Biochemist: The starting design is an antibody Fv against UPF0102 protein CVT93_04115, from unclassified Bacteroidota.

Target: MMQRSDRGETGRIGEREAERFLHKEGLKTLDKNWRAGHREIDLIMEGVDGIHFVEVRTLRVPNIHEPFESITRKKQMLLMSAARAYLASRRLYNEAIFDIVSVVLNGDKAEIQYFPDAFSPDW

Starting design: VH: EVQLVESGGGVVQPGRSLRLSCAASEFDSNKGVSHWVRQAPGKGLEWVALILNLGSITYYADSVKGRFTISRDNSKNTLYLQMNSLRAEDTAVYYCARLQHKKGRRISGMYVWGQGTTVTVSS VL: EIVMTQSPAFMSATPGDKVNISCKASQDIEELLNWYQQKPGEAAIFIIQEADLLLPGISPRFSGSGYGTDFTLTINNIESEDAAYYFCLQAYSLPRTFGGGTKVEIK

The predicted pose of the binder on its target:
Amino acid sequence: MMQRSDRGETGRIGEREAERFLHKEGLKTLDKNWRAGHREIDLIMEGVDGIHFVEVRTLRVPNIHEPFESITRKKQMLLMSAARAYLASRRLYNEAIFDIVSVVLNGDKAEIQYFPDAFSPDW
Amino acid sequence: EVQLVESGGGVVQPGRSLRLSCAASEFDSNKGVSHWVRQAPGKGLEWVALILNLGSITYYADSVKGRFTISRDNSKNTLYLQMNSLRAEDTAVYYCARLQHKKGRRISGMYVWGQGTTVTVSS
Amino acid sequence: EIVMTQSPAFMSATPGDKVNISCKASQDIEELLNWYQQKPGEAAIFIIQEADLLLPGISPRFSGSGYGTDFTLTINNIESEDAAYYFCLQAYSLPRTFGGGTKVEIK
């Protein structure tokens, strides 16, 4: 049974690793952990191609009894709804690009799997 | 289009070792998770192992854990399966497979498959 | 580990038929169920991603449905080139597990 503080720390490590990786990919951070009601976005990054709304999935080996490379369509819809709200609140008309970053931790080692433009909005 | 070609199969006695290779037809750096899958004669498919793109994180089916080692050499764009302490039940066609990301759609699972290499373990 | 139960194990169809293949998971896997086609002596081909998403280049005669534990692959207007071994794969957790497969023959 994982302690509550361990899960919170794992998520923070994963988001830091993801952000650092995405900076090396040429993206710039606009916002982190953006919230509006029940809408949440882990990372919001500016790229030359638009604004990237990034979902970060962090898992620690050997806990692989849940999806680590995928997000469900329900979660995709929630992220797209949150991105639409973000763009509206900032009066932005940039292209919205949806990325998935999977961070798998094994002790001190981390492996990043980056899926840029992983799904497209219907809007 | 990337093609995968397995090699290294053969006929060996129980208790012996073989090393399988899976070469990509063109350079393709850091394109996600790679897998080995096997199919015994007249049977269904069995997932064997996976390795993440940097090679530091691996996972194995219980049937091969401790006997098989998956590895990769990204400079050669090649995936390996070292099979030790082979048993008759390891007789199968072995396939390498990997996920491949498509822009606008994340393709989860095993998208690109090789043609297979046959391993026969018999006295 | 998640057990995938596939039925029927084999079937024979006539060109033009509509064919259904069932795959059931031992626990909720949401939509994370993939379908593959394998012809004798060939590599498997990914045909349906995540229950119902048709892969590029795959005939629209193929479709998939389901959520949770019960999934179906449907082949409409079946043709002779569809004779193959079909299997499902859960992509929810490790170890990855396949259904037992369905051999489809065309008369």

How does it sit?

Structural biologist: All structures and outcomes here come from computation, not measurement. Numbering is sequential along each chain; H: and L: mark the heavy and light chains, and target residues have no prefix.

CDR-H2 lies against the strand residues Val104, Glu111 and Gln113, while CDR-H3 follows Phe115 through Ala118. The light chain meets the loop from Ile64 to Pro67 and reaches Arg73, with L:Arg96 salt-bridged to Glu69.

Biochemist: The first trial combines H: leucine 54 to tyrosine, L: tyrosine 92 to asparagine and L: leucine 94 to glycine. Does that compromise recognition?

Structural biologist: Yes, predicted recognition is severely compromised. The original side chains rest on Glu111, Pro67, and Ile64 with Phe68, respectively. The variant cannot be placed reliably, and no single mutation can be blamed.

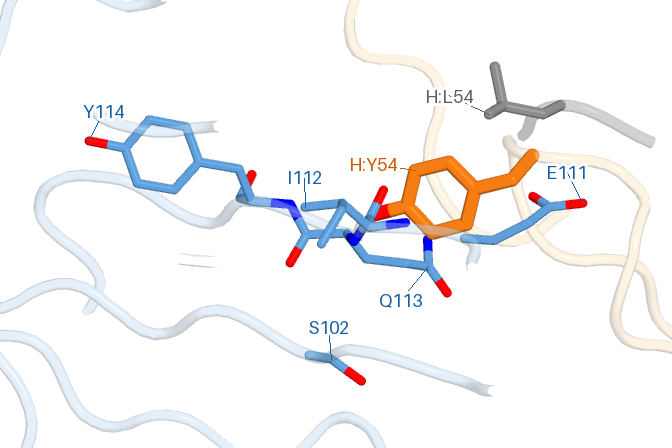
H: leucine 54 to tyrosine near Glu111 and Gln113, overlaid on the earlier pose, with the old side chain gray, the new orange and target residues blue. The close-ups each come from a single predicted structure, whose polar contacts are dashed; the discussion ignores those that don't recur across predictions.

Biochemist: Relative to the parent sequence, our best so far, is H: isoleucine 57 to leucine tighter or looser?

Structural biologist: Neither; predicted affinity roughly matches. Isoleucine packs against Val104, Asn106 and Glu111, whereas leucine only grazes Val61, Phe68 and Val104. New backbone hydrogen bonds from H:Asn53 and H:Ser56 may compensate.

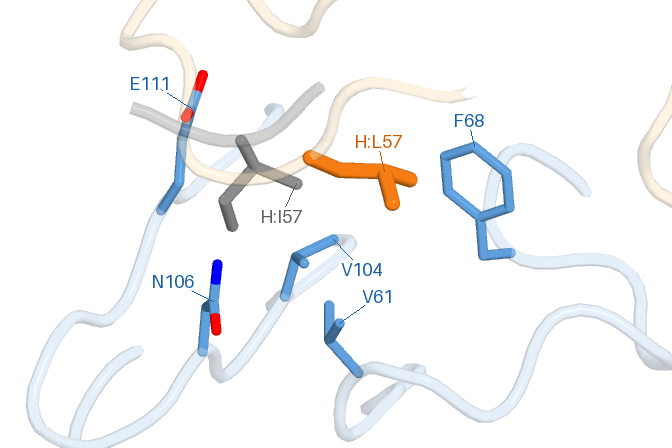
H: isoleucine 57 to leucine near Val104, Asn106 and Glu111.

Biochemist: Does H: arginine 106 to isoleucine tend to improve or spoil binding?

Structural biologist: It improves predicted binding and enters the parent sequence. A hydrogen bond to the Glu69 backbone goes, but packing against Glu69, Ser70, Phe115 and Ala118 remains, and H:Arg105 gains a backbone bond with Ala118. A compact aliphatic group probably suits this partly nonpolar patch.

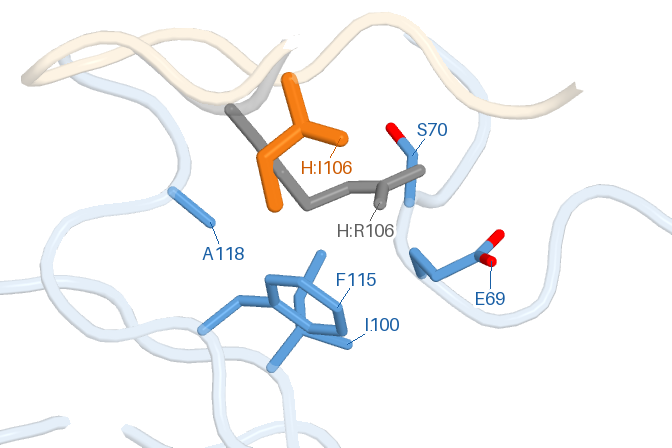
H: arginine 106 to isoleucine near Glu69, Phe115 and Ala118.

Biochemist: How does L: glutamate 50 to isoleucine alter the interaction?

Structural biologist: The modelled interaction is essentially unaltered. Both residues lean on Pro67, suggesting the charge matters little here.

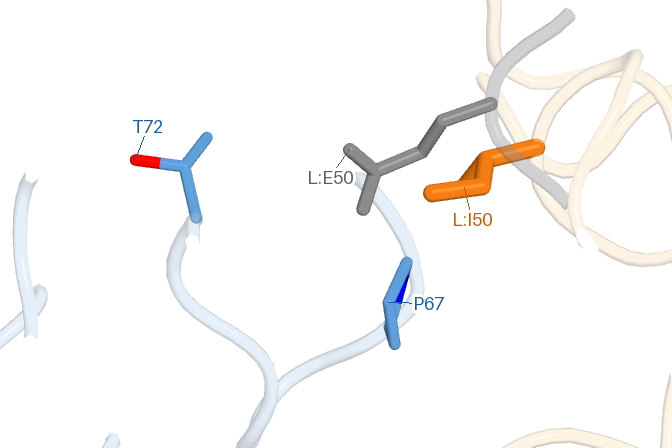
L: glutamate 50 to isoleucine near Pro67 and Thr72.

Biochemist: Does L: serine 93 to proline weaken or strengthen binding?

Structural biologist: Neither; predicted binding is steady. Each merely brushes the loop around Pro62 and Ile64.

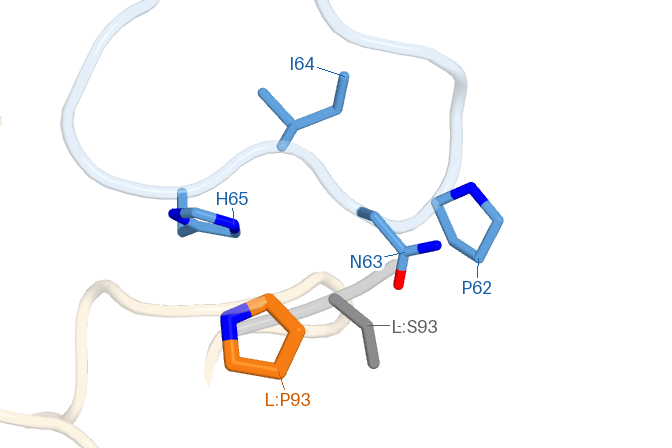
L: serine 93 to proline beside Pro62 through His65.

Biochemist: Can H: serine 108 to phenylalanine be regarded as beneficial?

Structural biologist: Yes, it is predicted to be beneficial and is carried forward. Serine touches Pro67; in a shifted pose, the ring reaches Glu69, Ile71 and Ile100. Burying an aromatic surface against two isoleucines plausibly supplies the gain.

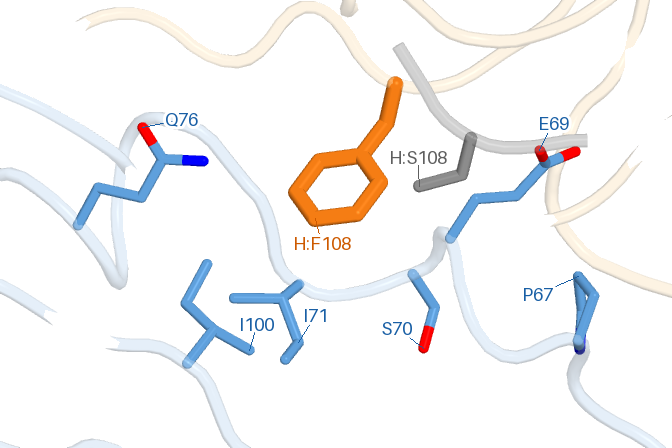
H: serine 108 to phenylalanine near Pro67, Ile71 and Ile100.

Biochemist: Does H: glycine 104 to tyrosine compromise recognition?

Structural biologist: Yes, computed recognition is compromised. Glycine's backbone hydrogen-bonds with Asp117 and Ser120. Tyrosine keeps the Asp117 bond but only rests against Ser120, apparently a poor exchange in this setting.

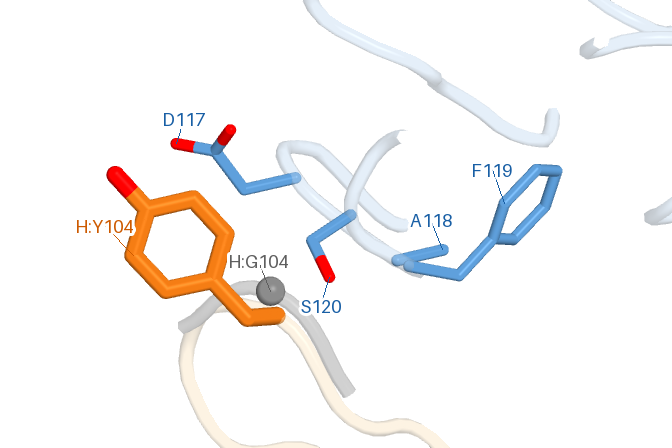
H: glycine 104 to tyrosine beside Asp117 through Ser120.

Biochemist: Is the L: serine 93 to threonine variant tighter or looser?

Structural biologist: Neither; expected affinity is about that of the parent sequence. A glancing contact with His65 gives way to a hydrogen bond to the Ile64 backbone, without evident benefit.

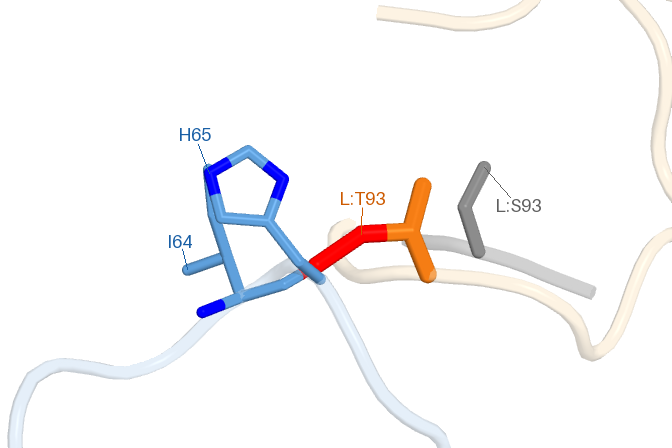
L: serine 93 to threonine near Ile64 and His65.

Biochemist: Does H: leucine 50 to arginine improve or spoil binding?

Structural biologist: It is predicted to spoil it. Leucine has no consistent target contact; arginine forms a salt bridge with Glu69, while H:Gly104 loses a hydrogen bond to Ser120. Accommodating the long, charged side chain may cost more than the bridge returns.

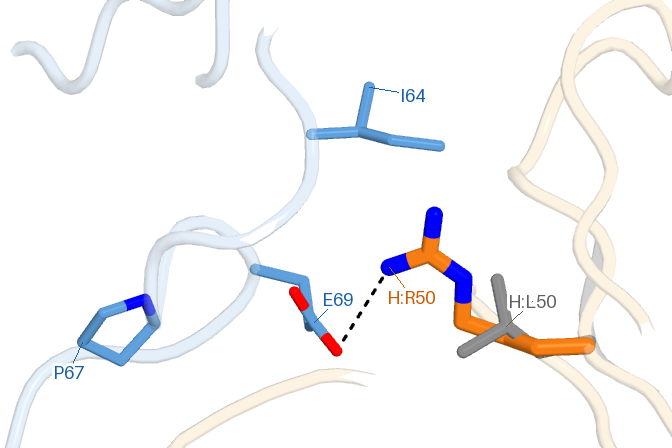
H: leucine 50 to arginine near Ile64, Pro67 and Glu69.

Biochemist: Take H: lysine 31 to serine, H: valine 33 to phenylalanine, H: glycine 104 to tyrosine and L: glutamate 50 to methionine together. How does the interaction change?

Structural biologist: The modelled interaction is enhanced, and all four join the parent sequence. The pose shifts. H:Ser31 gives up lysine's faint touch on Gln113, and H:Phe33 packs against Ile64 and Val104, where valine hardly reaches the target. L:Met50 meets Pro67 instead of Thr72 and Arg73. H:Tyr104 again loses the Ser120 bonds but now lies across Asp117, Phe119 and Ser120. Since that tyrosine is unfavorable alone, its effect probably depends on context; no single mutation earns the credit.

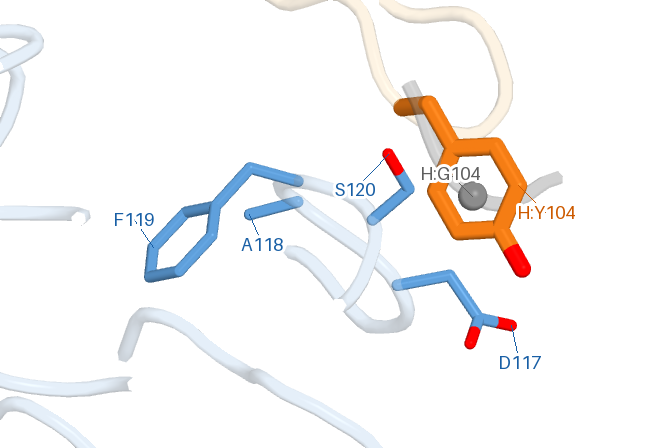
H: glycine 104 to tyrosine near Asp117, Phe119 and Ser120.

Biochemist: Do H: asparagine 53 to serine, H: phenylalanine 108 to glutamate and L: leucine 94 to tyrosine together weaken or strengthen binding?

Structural biologist: They greatly weaken predicted binding, and the pose moves. H:Ser53 keeps the backbone bond to Glu111, while L:Tyr94 holds Ile64 but loses Pro62. H:Phe108 nestles among Glu66, Pro67, Phe68, Ile71 and Phe115, whereas glutamate just skims Glu69 and Ser70. Charge in that largely hydrophobic site is a likely contributor, though this trial does not isolate it.

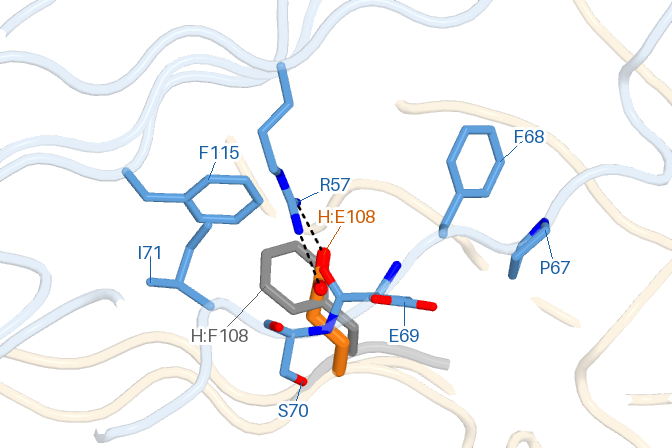
H: phenylalanine 108 to glutamate near Phe68, Ile71 and Phe115.

Biochemist: Is H: leucine 54 to arginine beneficial for engagement?

Structural biologist: No, it is inconsequential in the prediction. Both pack against Glu111 and bond to it through their backbone, and no salt bridge appears.

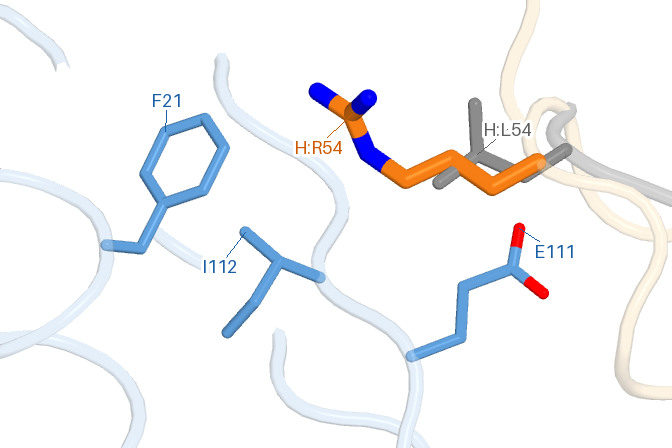
H: leucine 54 to arginine near Phe21, Glu111 and Ile112.

Biochemist: Does L: aspartate 52 to serine compromise recognition?

Structural biologist: No, predicted recognition is unaffected. The starting salt bridge to Arg73 is already absent, and neither residue has a lasting target contact.

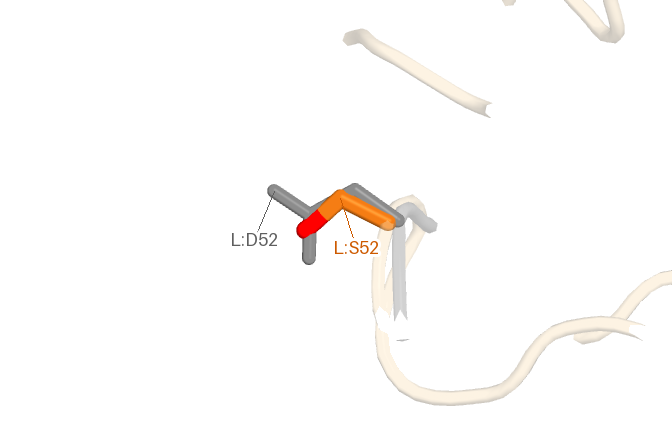
L: aspartate 52 to serine, with no target residue near enough to draw.

Biochemist: Is H: glycine 109 to leucine a tighter or looser binder?

Structural biologist: Far looser, by prediction. Glycine scarcely meets Glu66. Leucine reaches Phe68 and Phe115, but the pose shifts, and H:Lys103 and H:Tyr104 lose Asp117. The extra bulk seems to pry CDR-H3 from that anchor.

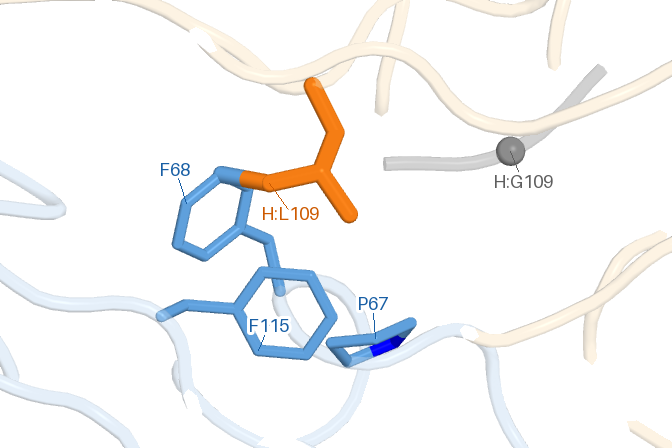
H: glycine 109 to leucine near Phe68 and Phe115, with the old binder overlaid on the new pose.

Biochemist: Does combining H: tyrosine 104 to glycine, H: isoleucine 106 to tyrosine and L: alanine 91 to serine improve or spoil binding?

Structural biologist: It badly spoils computed binding. In an altered pose, H:Gly104 loses the Asp117 bond and most of tyrosine's packing. H:Tyr106 still meets Phe115 and Ala118, but H:His101 leaves Phe115. L:Ser91 trades contacts with Glu66 for a hydrogen bond to Glu69. The individual effects cannot be separated.

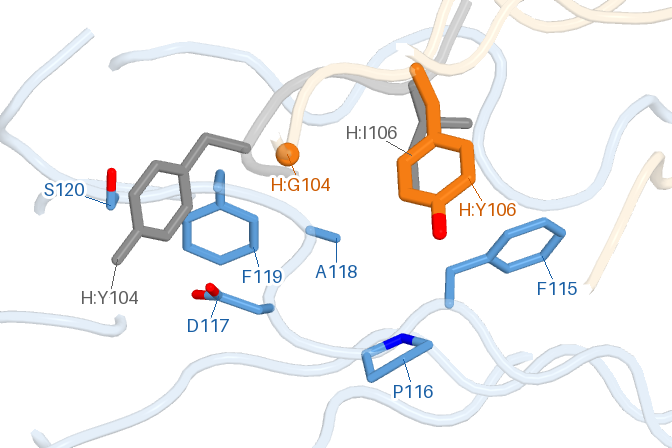
H: tyrosine 104 to glycine and H: isoleucine 106 to tyrosine beside Phe115 through Ser120.

Biochemist: How do H: leucine 54 to glycine, L: serine 93 to threonine and L: arginine 96 to tyrosine jointly alter the interaction?

Structural biologist: The predicted interaction is enhanced, and all three are kept. H:Gly54 sheds packing but retains its backbone bond to Glu111. L:Thr93 replaces faint contacts with hydrogen bonds to Asn63 and the Pro62 backbone. L:Tyr96 preserves the bond to the Ile64 backbone while dropping a salt bridge with Glu66. Elsewhere, H:Ser31 takes over from H:Asn30 at Tyr114 and Phe115. Threonine alone is neutral in the earlier pose, so the gain can only be assigned to the set.

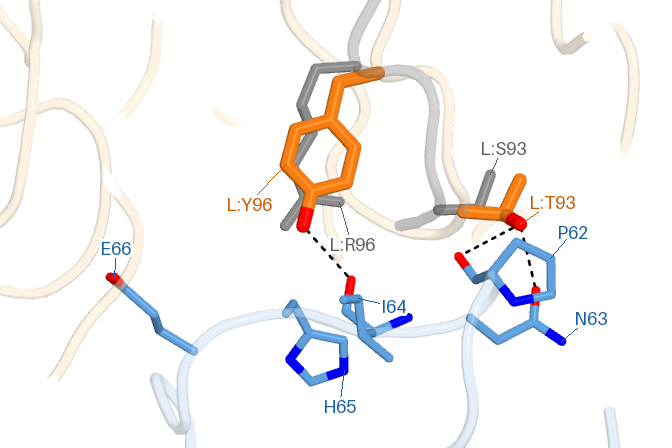
L: serine 93 to threonine and L: arginine 96 to tyrosine beside Pro62 through Glu66.

Biochemist: Does H: serine 56 to glycine weaken or strengthen binding?

Structural biologist: It weakens predicted binding. The backbone bond to Glu111 survives, but the hydroxyl's bond disappears, and H:Ile106 loses Ile71. The hydroxyl probably helps secure that carboxylate, and serine stays.

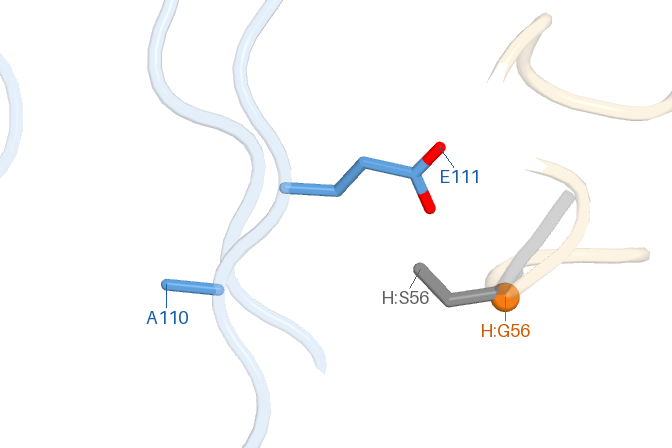
H: serine 56 to glycine near Ala110 and Glu111.

Biochemist: Which design is best overall?

Structural biologist: The one carrying H:Ser31, H:Phe33, H:Gly54, H:Tyr104, H:Ile106, H:Phe108, L:Met50, L:Thr93 and L:Tyr96. Its predicted binding is far better than the starting design's, with a confidently modelled interface.

Final design: VH: EVQLVESGGGVVQPGRSLRLSCAASEFDSNSGFSHWVRQAPGKGLEWVALILNGGSITYYADSVKGRFTISRDNSKNTLYLQMNSLRAEDTAVYYCARLQHKKYRIIFGMYVWGQGTTVTVSS VL: EIVMTQSPAFMSATPGDKVNISCKASQDIEELLNWYQQKPGEAAIFIIQMADLLLPGISPRFSGSGYGTDFTLTINNIESEDAAYYFCLQAYTLPYTFGGGTKVEIK

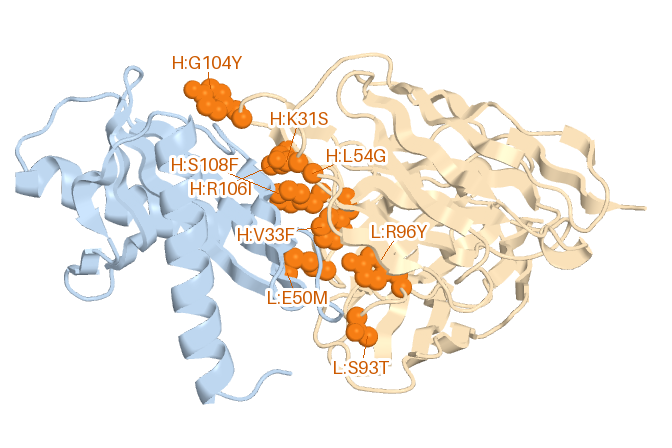
The final complex, with the target pale blue, the binder pale orange and side chains that differ from the start as orange spheres.

Biochemist: What does this target want from a binder?

Structural biologist: The predictions favor a hydrophobic centre, with aliphatic H:Ile106 and aromatic H:Phe108 against Ile71 and Phe115, each supported by a single mutation. Around it they favor hydrogen bonds: the CDR-H2 backbone and H:Ser56 hydroxyl to Glu111, and the H:Tyr104 backbone to Asp117.

Supported only in combination are the rings of H:Phe33 on Ile64 through Glu66 and H:Tyr104 on Phe119, nonpolar L:Met50 on Phe68, and the hydroxyls of L:Thr93 and L:Tyr96 along Pro62 through Ile64, where L:Leu94 also packs.

The predictions argue against bulk at H:Gly109, arginine in place of H:Leu50, removing the H:Ser56 hydroxyl and, less certainly, charge in place of H:Phe108. Despite the site's acidic residues, they favor well-fitted packing and hydrogen bonds over added salt bridges.